The target is an S4 domain protein from Eubacteriales: MKEVKRVFIDTDFIKLDNLLKLGGIVQTGGQAKVMIQNGEVTLNGYTCEMRNKKIKNGDKVETPNHIIEVYYK

The starting binder is a nanobody, numbered sequentially along its chain: EVQLVESGGGLVQPGGSLRLSCAASGYISSIDEVGWYRQAPGKGREFVAAILSNGSTYYADSVKGRFTISRDNSKNTVYLQMNSLRAEDTAVYYCAAFSFGEDDADYWGQGTQVTVSS

This is the structural model for those sequences.
């Protein structure tokens, strides 16, 4: 079972690589980029390999060990 | 416009040591992070270690206490000292350099093979 993390943003969007850092999935920006490039990240059920993809309120991002649900505060 | 060249790989017995080097050339002033990644056959690239421009270091749990990343700015070179090597460390090791912000870019070396076998 994957751990669910809820991440709250106060902007219209957050870039996917920054979301992975903010959610504590990775320690560095480089780790985020590599995880995305490896095809290990889905956005709303579809693999997303765009590290600068804009993630918005209501989006669900899934990694190997976590599900990240994004909400506007 | 940044080139990375890895060296120092080879065949080593379990418990042995190797030091990998990643020499950088070109327009390196924009680099924010240098890291080591490894790839075993049939797998994606796995994070090993990183060093940020401010000197902070990070390690995968599987290598903590055995591997040390360091940097020599006079040579534009990042090192990975690998001690207490195990069979599961066998992989091609890649050096990666990352820049962030408006000039966001990723650079990768060609890789160097590390084989740990008795």
């Amino acid at each position: 079972m994957k751990e669910v993390k809820r991440v709250f943003i106060d902007t219209d969007f957050i870039k996917l690589d920054n979301l992975l850092k903010l959610g504590g999935i990775v320690q560095t920006g480089g780790q985020a980029k590599v995880m995305i490039q490896n095809g290990e990240v889905t956005l709303n059920g579809y693999t997303c390999e765009m590290r600068n993809k804009k993630i918005k309120n209501g989006d669900k991002v899934e990694t190997p060990n976590h599900i990240i649900e994004v909400y506007y505060k | 416009e940044v080139q990375l060249v890895e060296s120092g790989g080879g065949l080593v017995q379990p418990g042995g040591s190797l030091r990998l080097s990643c020499a950088a050339s070109g327009y390196i002033s924009s680099i924010d992070e240098v890291g080591w990644y490894r790839q075993a056959p049939g797998k994606g690239r796995e994070f090993v270690a990183a060093i940020l421009s401010n000197g902070s270091t990070y390690y995968a749990d599987s290598v903590k206490g055995r591997f040390t990343i360091s940097r020599d700015n006079s040579k534009n070179t990042v090192y990975l000292q690998m001690n207490s090597l195990r069979a599961e460390d066998t992989a091609v090791y890649y050096c990666a350099a990352f820049s962030f912000g408006e000039d966001d870019a990723d650079y990768w070396g060609q890789g160097t093979q590390v084989t740990v076998s008795s």

Every structure and binding effect described here comes from computational prediction, not from measurement.

What happens with D to E at position 104, in the binder's CDR3? Predicted affinity is essentially unchanged, so the starting design remains the reference. The longer acid keeps the salt bridges to target K33 and R51 and no longer sits near the like charge of target D17. Elsewhere, binder Y59 gains a backbone hydrogen bond to target Q27, while binder F98 and S99 lose contacts with K33, so gains and losses may cancel.

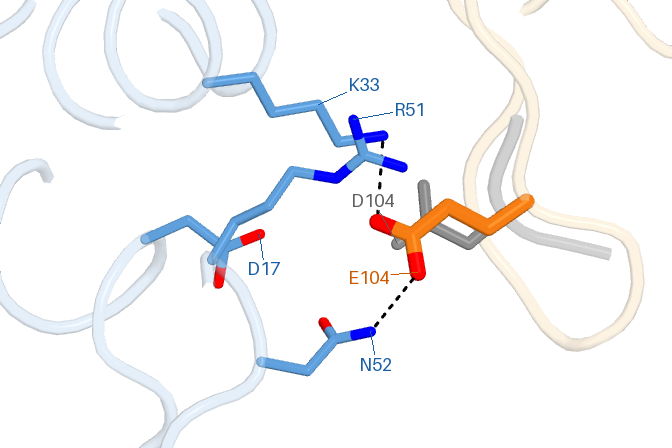
D to E at position 104 near target D17, K33, R51 and N52, with the old side chain gray, the new one orange and target residues blue. Each close-up shows one of several predicted models, with close polar atoms joined by dashes; only those that persist from model to model count as bonds in the text.

How does a mutant fare with E to K at position 33 in CDR1 and Y to A at position 59 in CDR2? Computed binding goes down sharply, and the binder cannot be placed reliably. In the reference, binder E33 rests against target T28 and hydrogen-bonds to it and to the backbone of target G30, whereas binder Y59 only grazes target Q27. Lysine cannot accept hydrogen bonds as glutamate does, which is a plausible cause, though the substitutions are not separated.

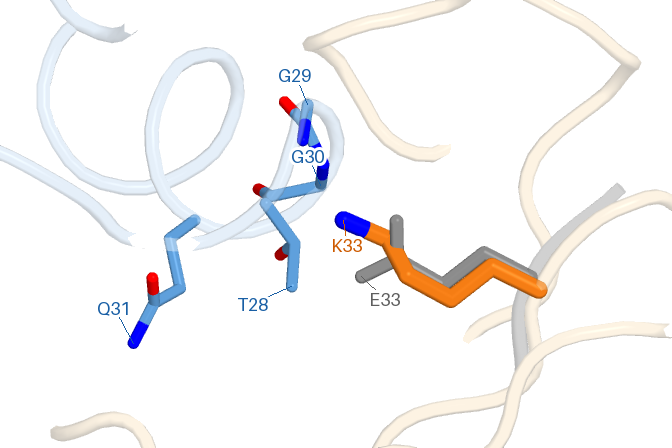
E to K at position 33, laid onto the reference pose beside target T28, G29, G30 and Q31.

What about E to Y at position 33 with F to S at position 98, in CDR3? This is a far poorer predicted binder, with no dependable pose. A bulky ring replaces the acid beside target T28, and serine removes the ring that lay against target G30, K33 and V34. Either change could be responsible.

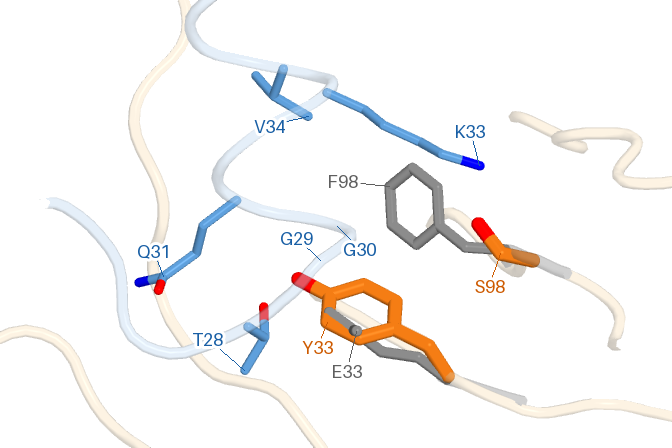
E to Y at position 33 and F to S at position 98, laid onto the reference pose near target T28, G30, K33 and V34.

What follows from A to V at position 50 in CDR2 plus D to K at position 106 in CDR3? The predicted effect is strongly negative, leaving the binding mode uncertain. Binder A50 only brushes target T28, while binder D106 forms salt bridges with target K33 and R51. Lysine may be repelled by those positive charges, and valine may add crowding.

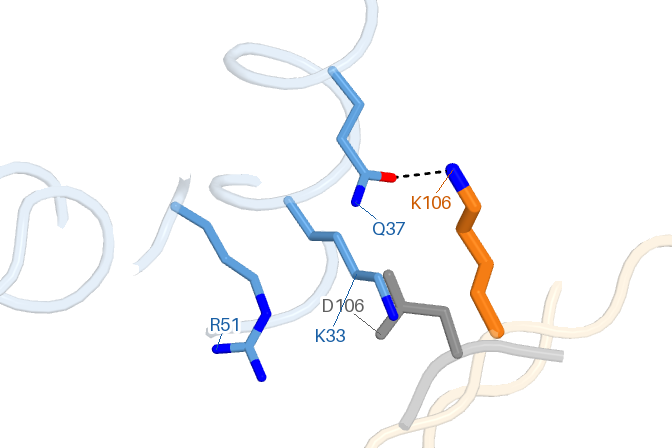
D to K at position 106, with target K33, Q37 and R51.

What does E to D at position 33 do alone? Predicted affinity decreases steeply, and no trustworthy pose emerges. Aspartate keeps the charge but is one carbon shorter. The hydrogen bonds to target T28 and G30 therefore seem to depend on glutamate's reach.

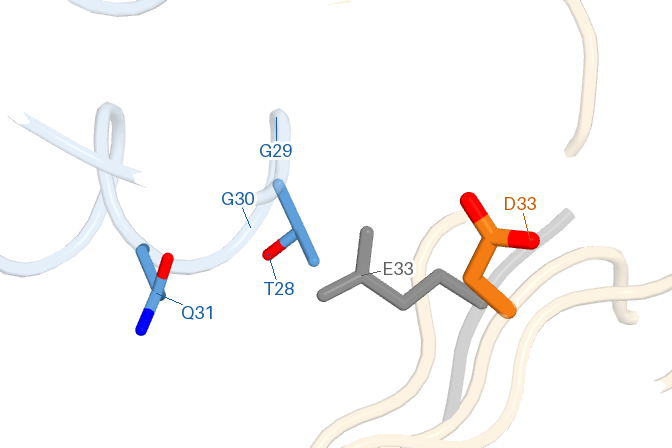
E to D at position 33, overlaid on the reference pose with target T28, G29, G30 and Q31.

Where does E to H at position 33 with F to M at position 98 lead? The mutant is predicted to bind much worse, and its placement is unresolved. Histidine lacks the carboxylate that met target T28 and G30, and methionine stays hydrophobic but offers no flat ring to target G30 and V34. Their separate shares are unknown.

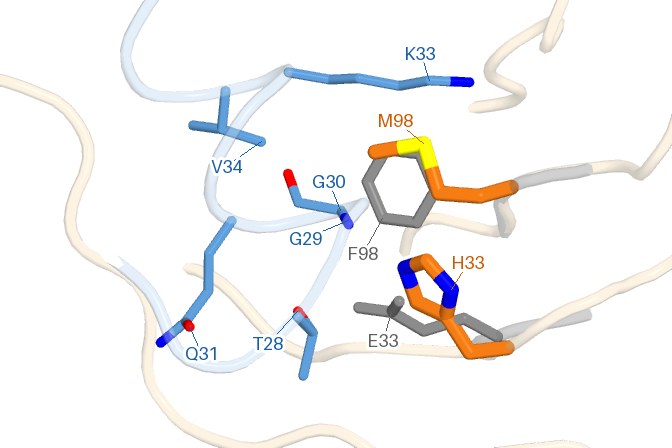
E to H at position 33 and F to M at position 98, overlaid on the reference pose near target T28, G30, K33 and V34.

How about D to S at position 104? Computed binding stays about level, and the reference is kept. Serine trades the salt bridges to target K33 and R51 for a hydrogen bond to R51, removes the like charge near target D17, and comes with a backbone hydrogen bond from binder Y59 to target Q27. A charge at this position appears optional.

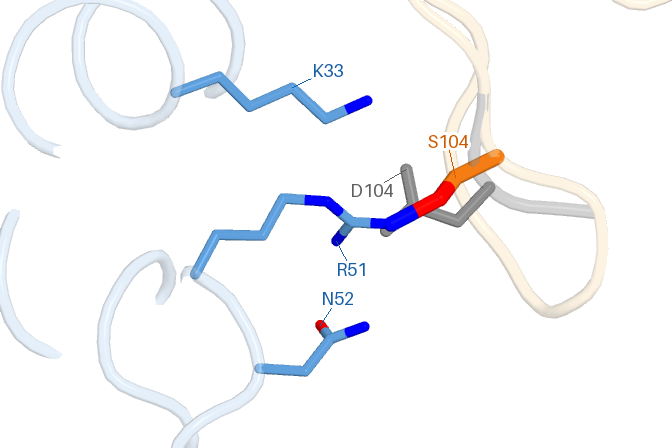
D to S at position 104, with target K33, R51 and N52.

What is the effect of F to N at position 98 and A to V at position 105, both in CDR3? Predicted affinity decreases. Asparagine only skims target G30 and K33 and loses target V34, all of which the phenylalanine pressed against. Position 105 stays marginal, grazing target K33 and R51 as alanine and only R51 as valine. Lost packing at 98 is the likelier explanation.

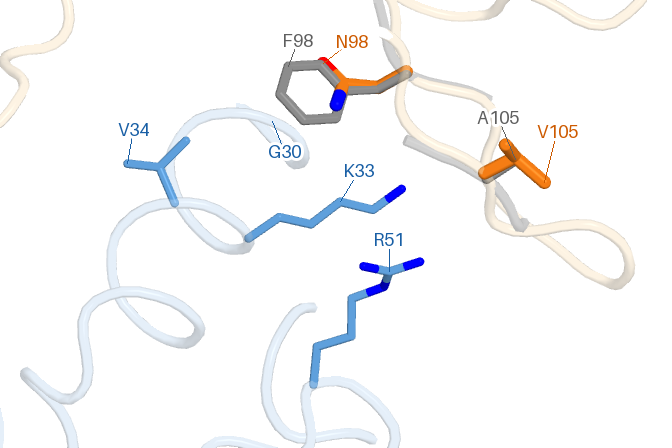
F to N at position 98 and A to V at position 105, with target G30, K33, V34 and R51.

How does CDR2 respond to A to Y at position 50 and Y to H at position 58? Computed binding drops a long way, with no reliable docking. Tyrosine may be too large where alanine just reached target T28, and histidine is smaller and more polar than the ring that lay on target Q27 and T28. Neither explanation is tested alone.

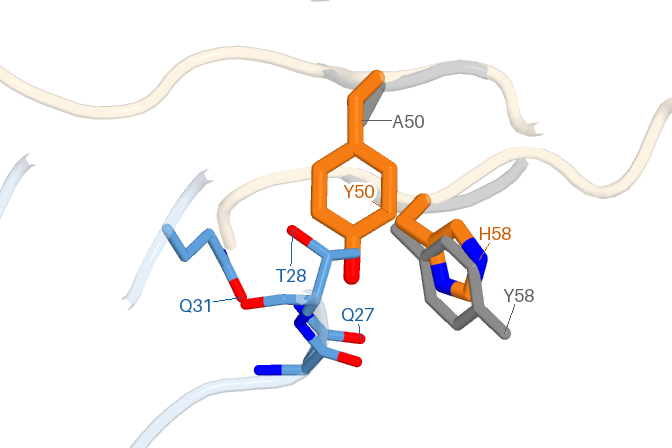
A to Y at position 50 and Y to H at position 58, laid onto the reference pose with target Q27, T28 and Q31.

What comes of Y to W at position 58 with F to L at position 98? The predicted effect is negative. Tryptophan still covers target Q27 and T28, but leucine makes only glancing contact with target G30 and K33 and none with V34. Nearby contacts rearrange, and binder S99 loses its backbone hydrogen bond to K33. As with asparagine, the pattern suggests that position 98 benefits from phenylalanine's broad face.

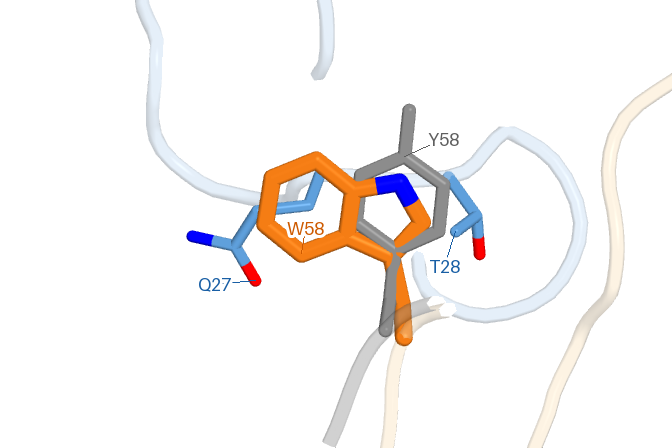
Y to W at position 58, with target Q27 and T28.

And E to N at position 33 with D to V at position 106? The mutant is a much poorer predicted binder and has no credible pose. Asparagine is shorter than the glutamate that reached target T28 and G30, and valine offers no polar partner to target K33 or R51. Since aspartate at 33 was already so costly, the valine's contribution cannot be judged.

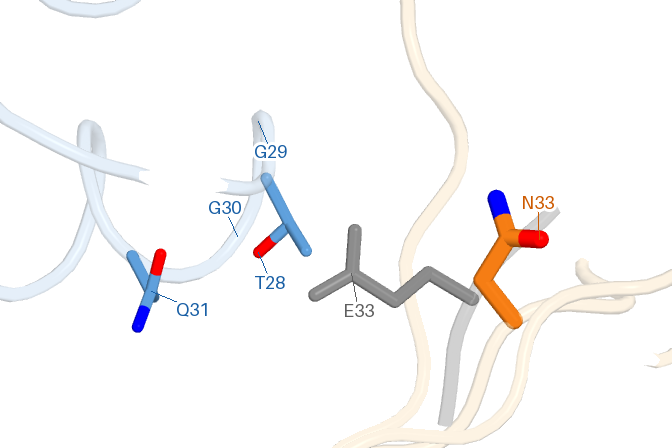
E to N at position 33, overlaid on the reference pose with target T28, G29, G30 and Q31.

What does D to S at position 106 do? Predicted affinity increases, and this mutant becomes the reference. The salt bridges to target K33 and R51 give way to a hydrogen bond with K33. Binder A105 and Y59 gain backbone hydrogen bonds to target K33 and Q27 respectively, although binder F100 stops packing against K33. A small neutral side chain may let the loop settle around the lysine while binder D104 still supplies a countercharge.

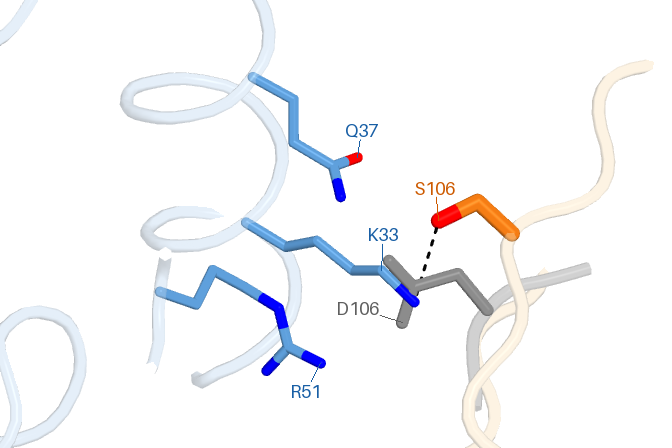
D to S at position 106, with target K33, Q37 and R51.

What happens with Y to F at position 58 and F to L at position 100, in CDR3? Computed binding goes up, and both substitutions join S106 in the new reference. Binder F58 retains the contacts with target Q27 and T28, so the hydroxyl seems dispensable. Where F100 lay only against target G29, L100 also nestles against G30, K33 and R51 and makes a backbone hydrogen bond to R51. Binder L52 now meets target T28, while binder F98 loses its packing with K33. The contacts point to leucine's fit, but neither substitution is isolated.

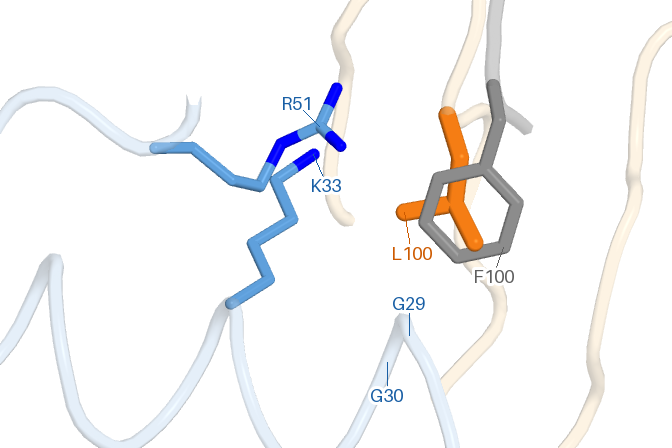
F to L at position 100, with target G29, G30, K33 and R51.

How does S to Y at position 106 compare? The mutant is predicted to bind far worse. Tyrosine leans on target Q37, but the hydrogen bonds to target K33 from both position 106 and the binder's A105 backbone disappear. New packing by binder F98 on K33 and binder D104 on target R51 apparently does not compensate.

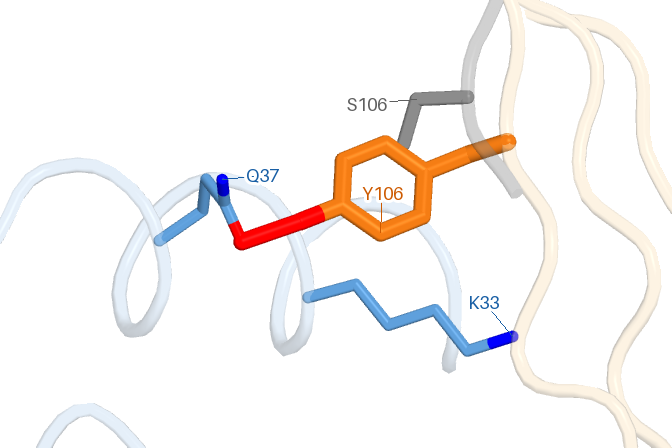
S to Y at position 106, with target K33 and Q37.

What about L to Y at position 100 with A to L at position 105? The predicted effect is negative and large. Tyrosine, like the earlier phenylalanine, lies only against target G29, giving up leucine's contacts with target G30, K33 and R51. Binder L105 keeps its backbone hydrogen bond to K33. A ring at 100 probably fits less well, although the bulkier residue at 105 may contribute.

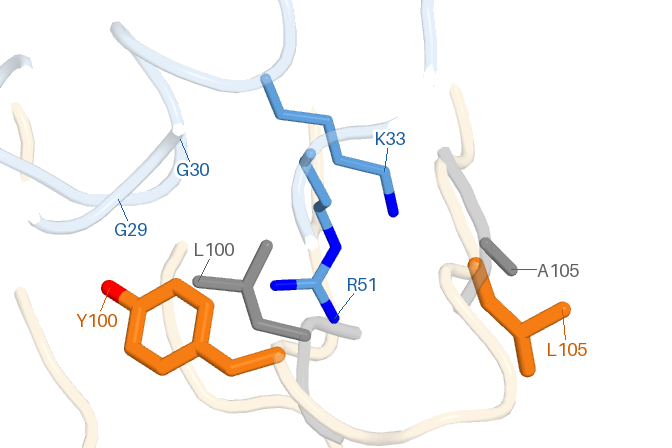
L to Y at position 100 and A to L at position 105, with target G29, G30, K33 and R51.

What does S to G at position 99, in CDR3, change? Predicted affinity decreases greatly. Serine only grazes target K33 and glycine has no consistent target contact, so direct contacts explain little. However, binder L100 loses its packing with target G29 and K33, and binder L52 with target T28. Glycine's flexibility may loosen the loop that positions L100.

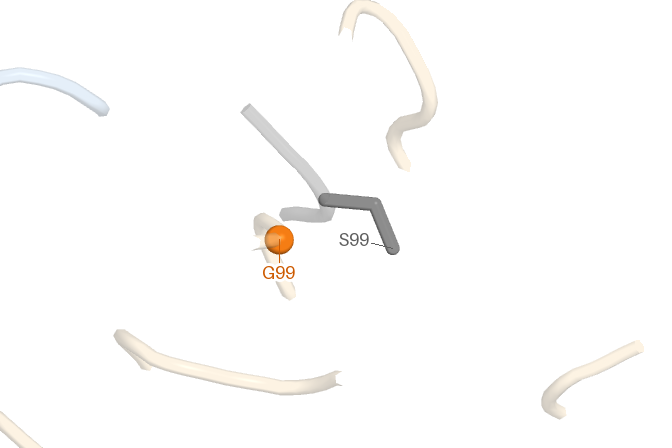
S to G at position 99, with no target residue close enough to be drawn.

The best design overall carries Y to F at position 58, F to L at position 100 and D to S at position 106. It is predicted to bind far better than the start, with moderate confidence in the modelled interface: EVQLVESGGGLVQPGGSLRLSCAASGYISSIDEVGWYRQAPGKGREFVAAILSNGSTFYADSVKGRFTISRDNSKNTVYLQMNSLRAEDTAVYYCAAFSLGEDDASYWGQGTQVTVSS

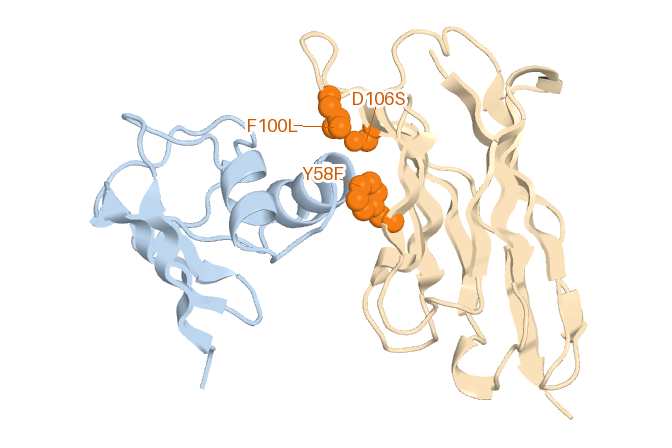
The final complex, with the target pale blue, the binder pale orange and side chains that differ from the start as orange spheres.

The predictions favor a binder that covers the target's Q27–T28 loop, the helix from G29 to V34, and R51. On the binder, they favor glutamate at 33 to reach T28 and the G30 backbone, an aromatic ring at 58 over Q27 and T28, phenylalanine at 98 against G30 and V34, and leucine at 100 among G29, G30, K33 and R51. Framework Y37, F47 and W108 add packing against target Q31 and V34. Small, polar serine suits position 106 beside target K33, while 104 tolerates either acid or serine.

The predictions most clearly disfavor shortening the binder's E33, glycine at 99 and tyrosine at 106. Evidence from paired substitutions also argues, less firmly, against replacing F98, a ring at 100, extra bulk at 50 and a positive charge facing target K33 and R51.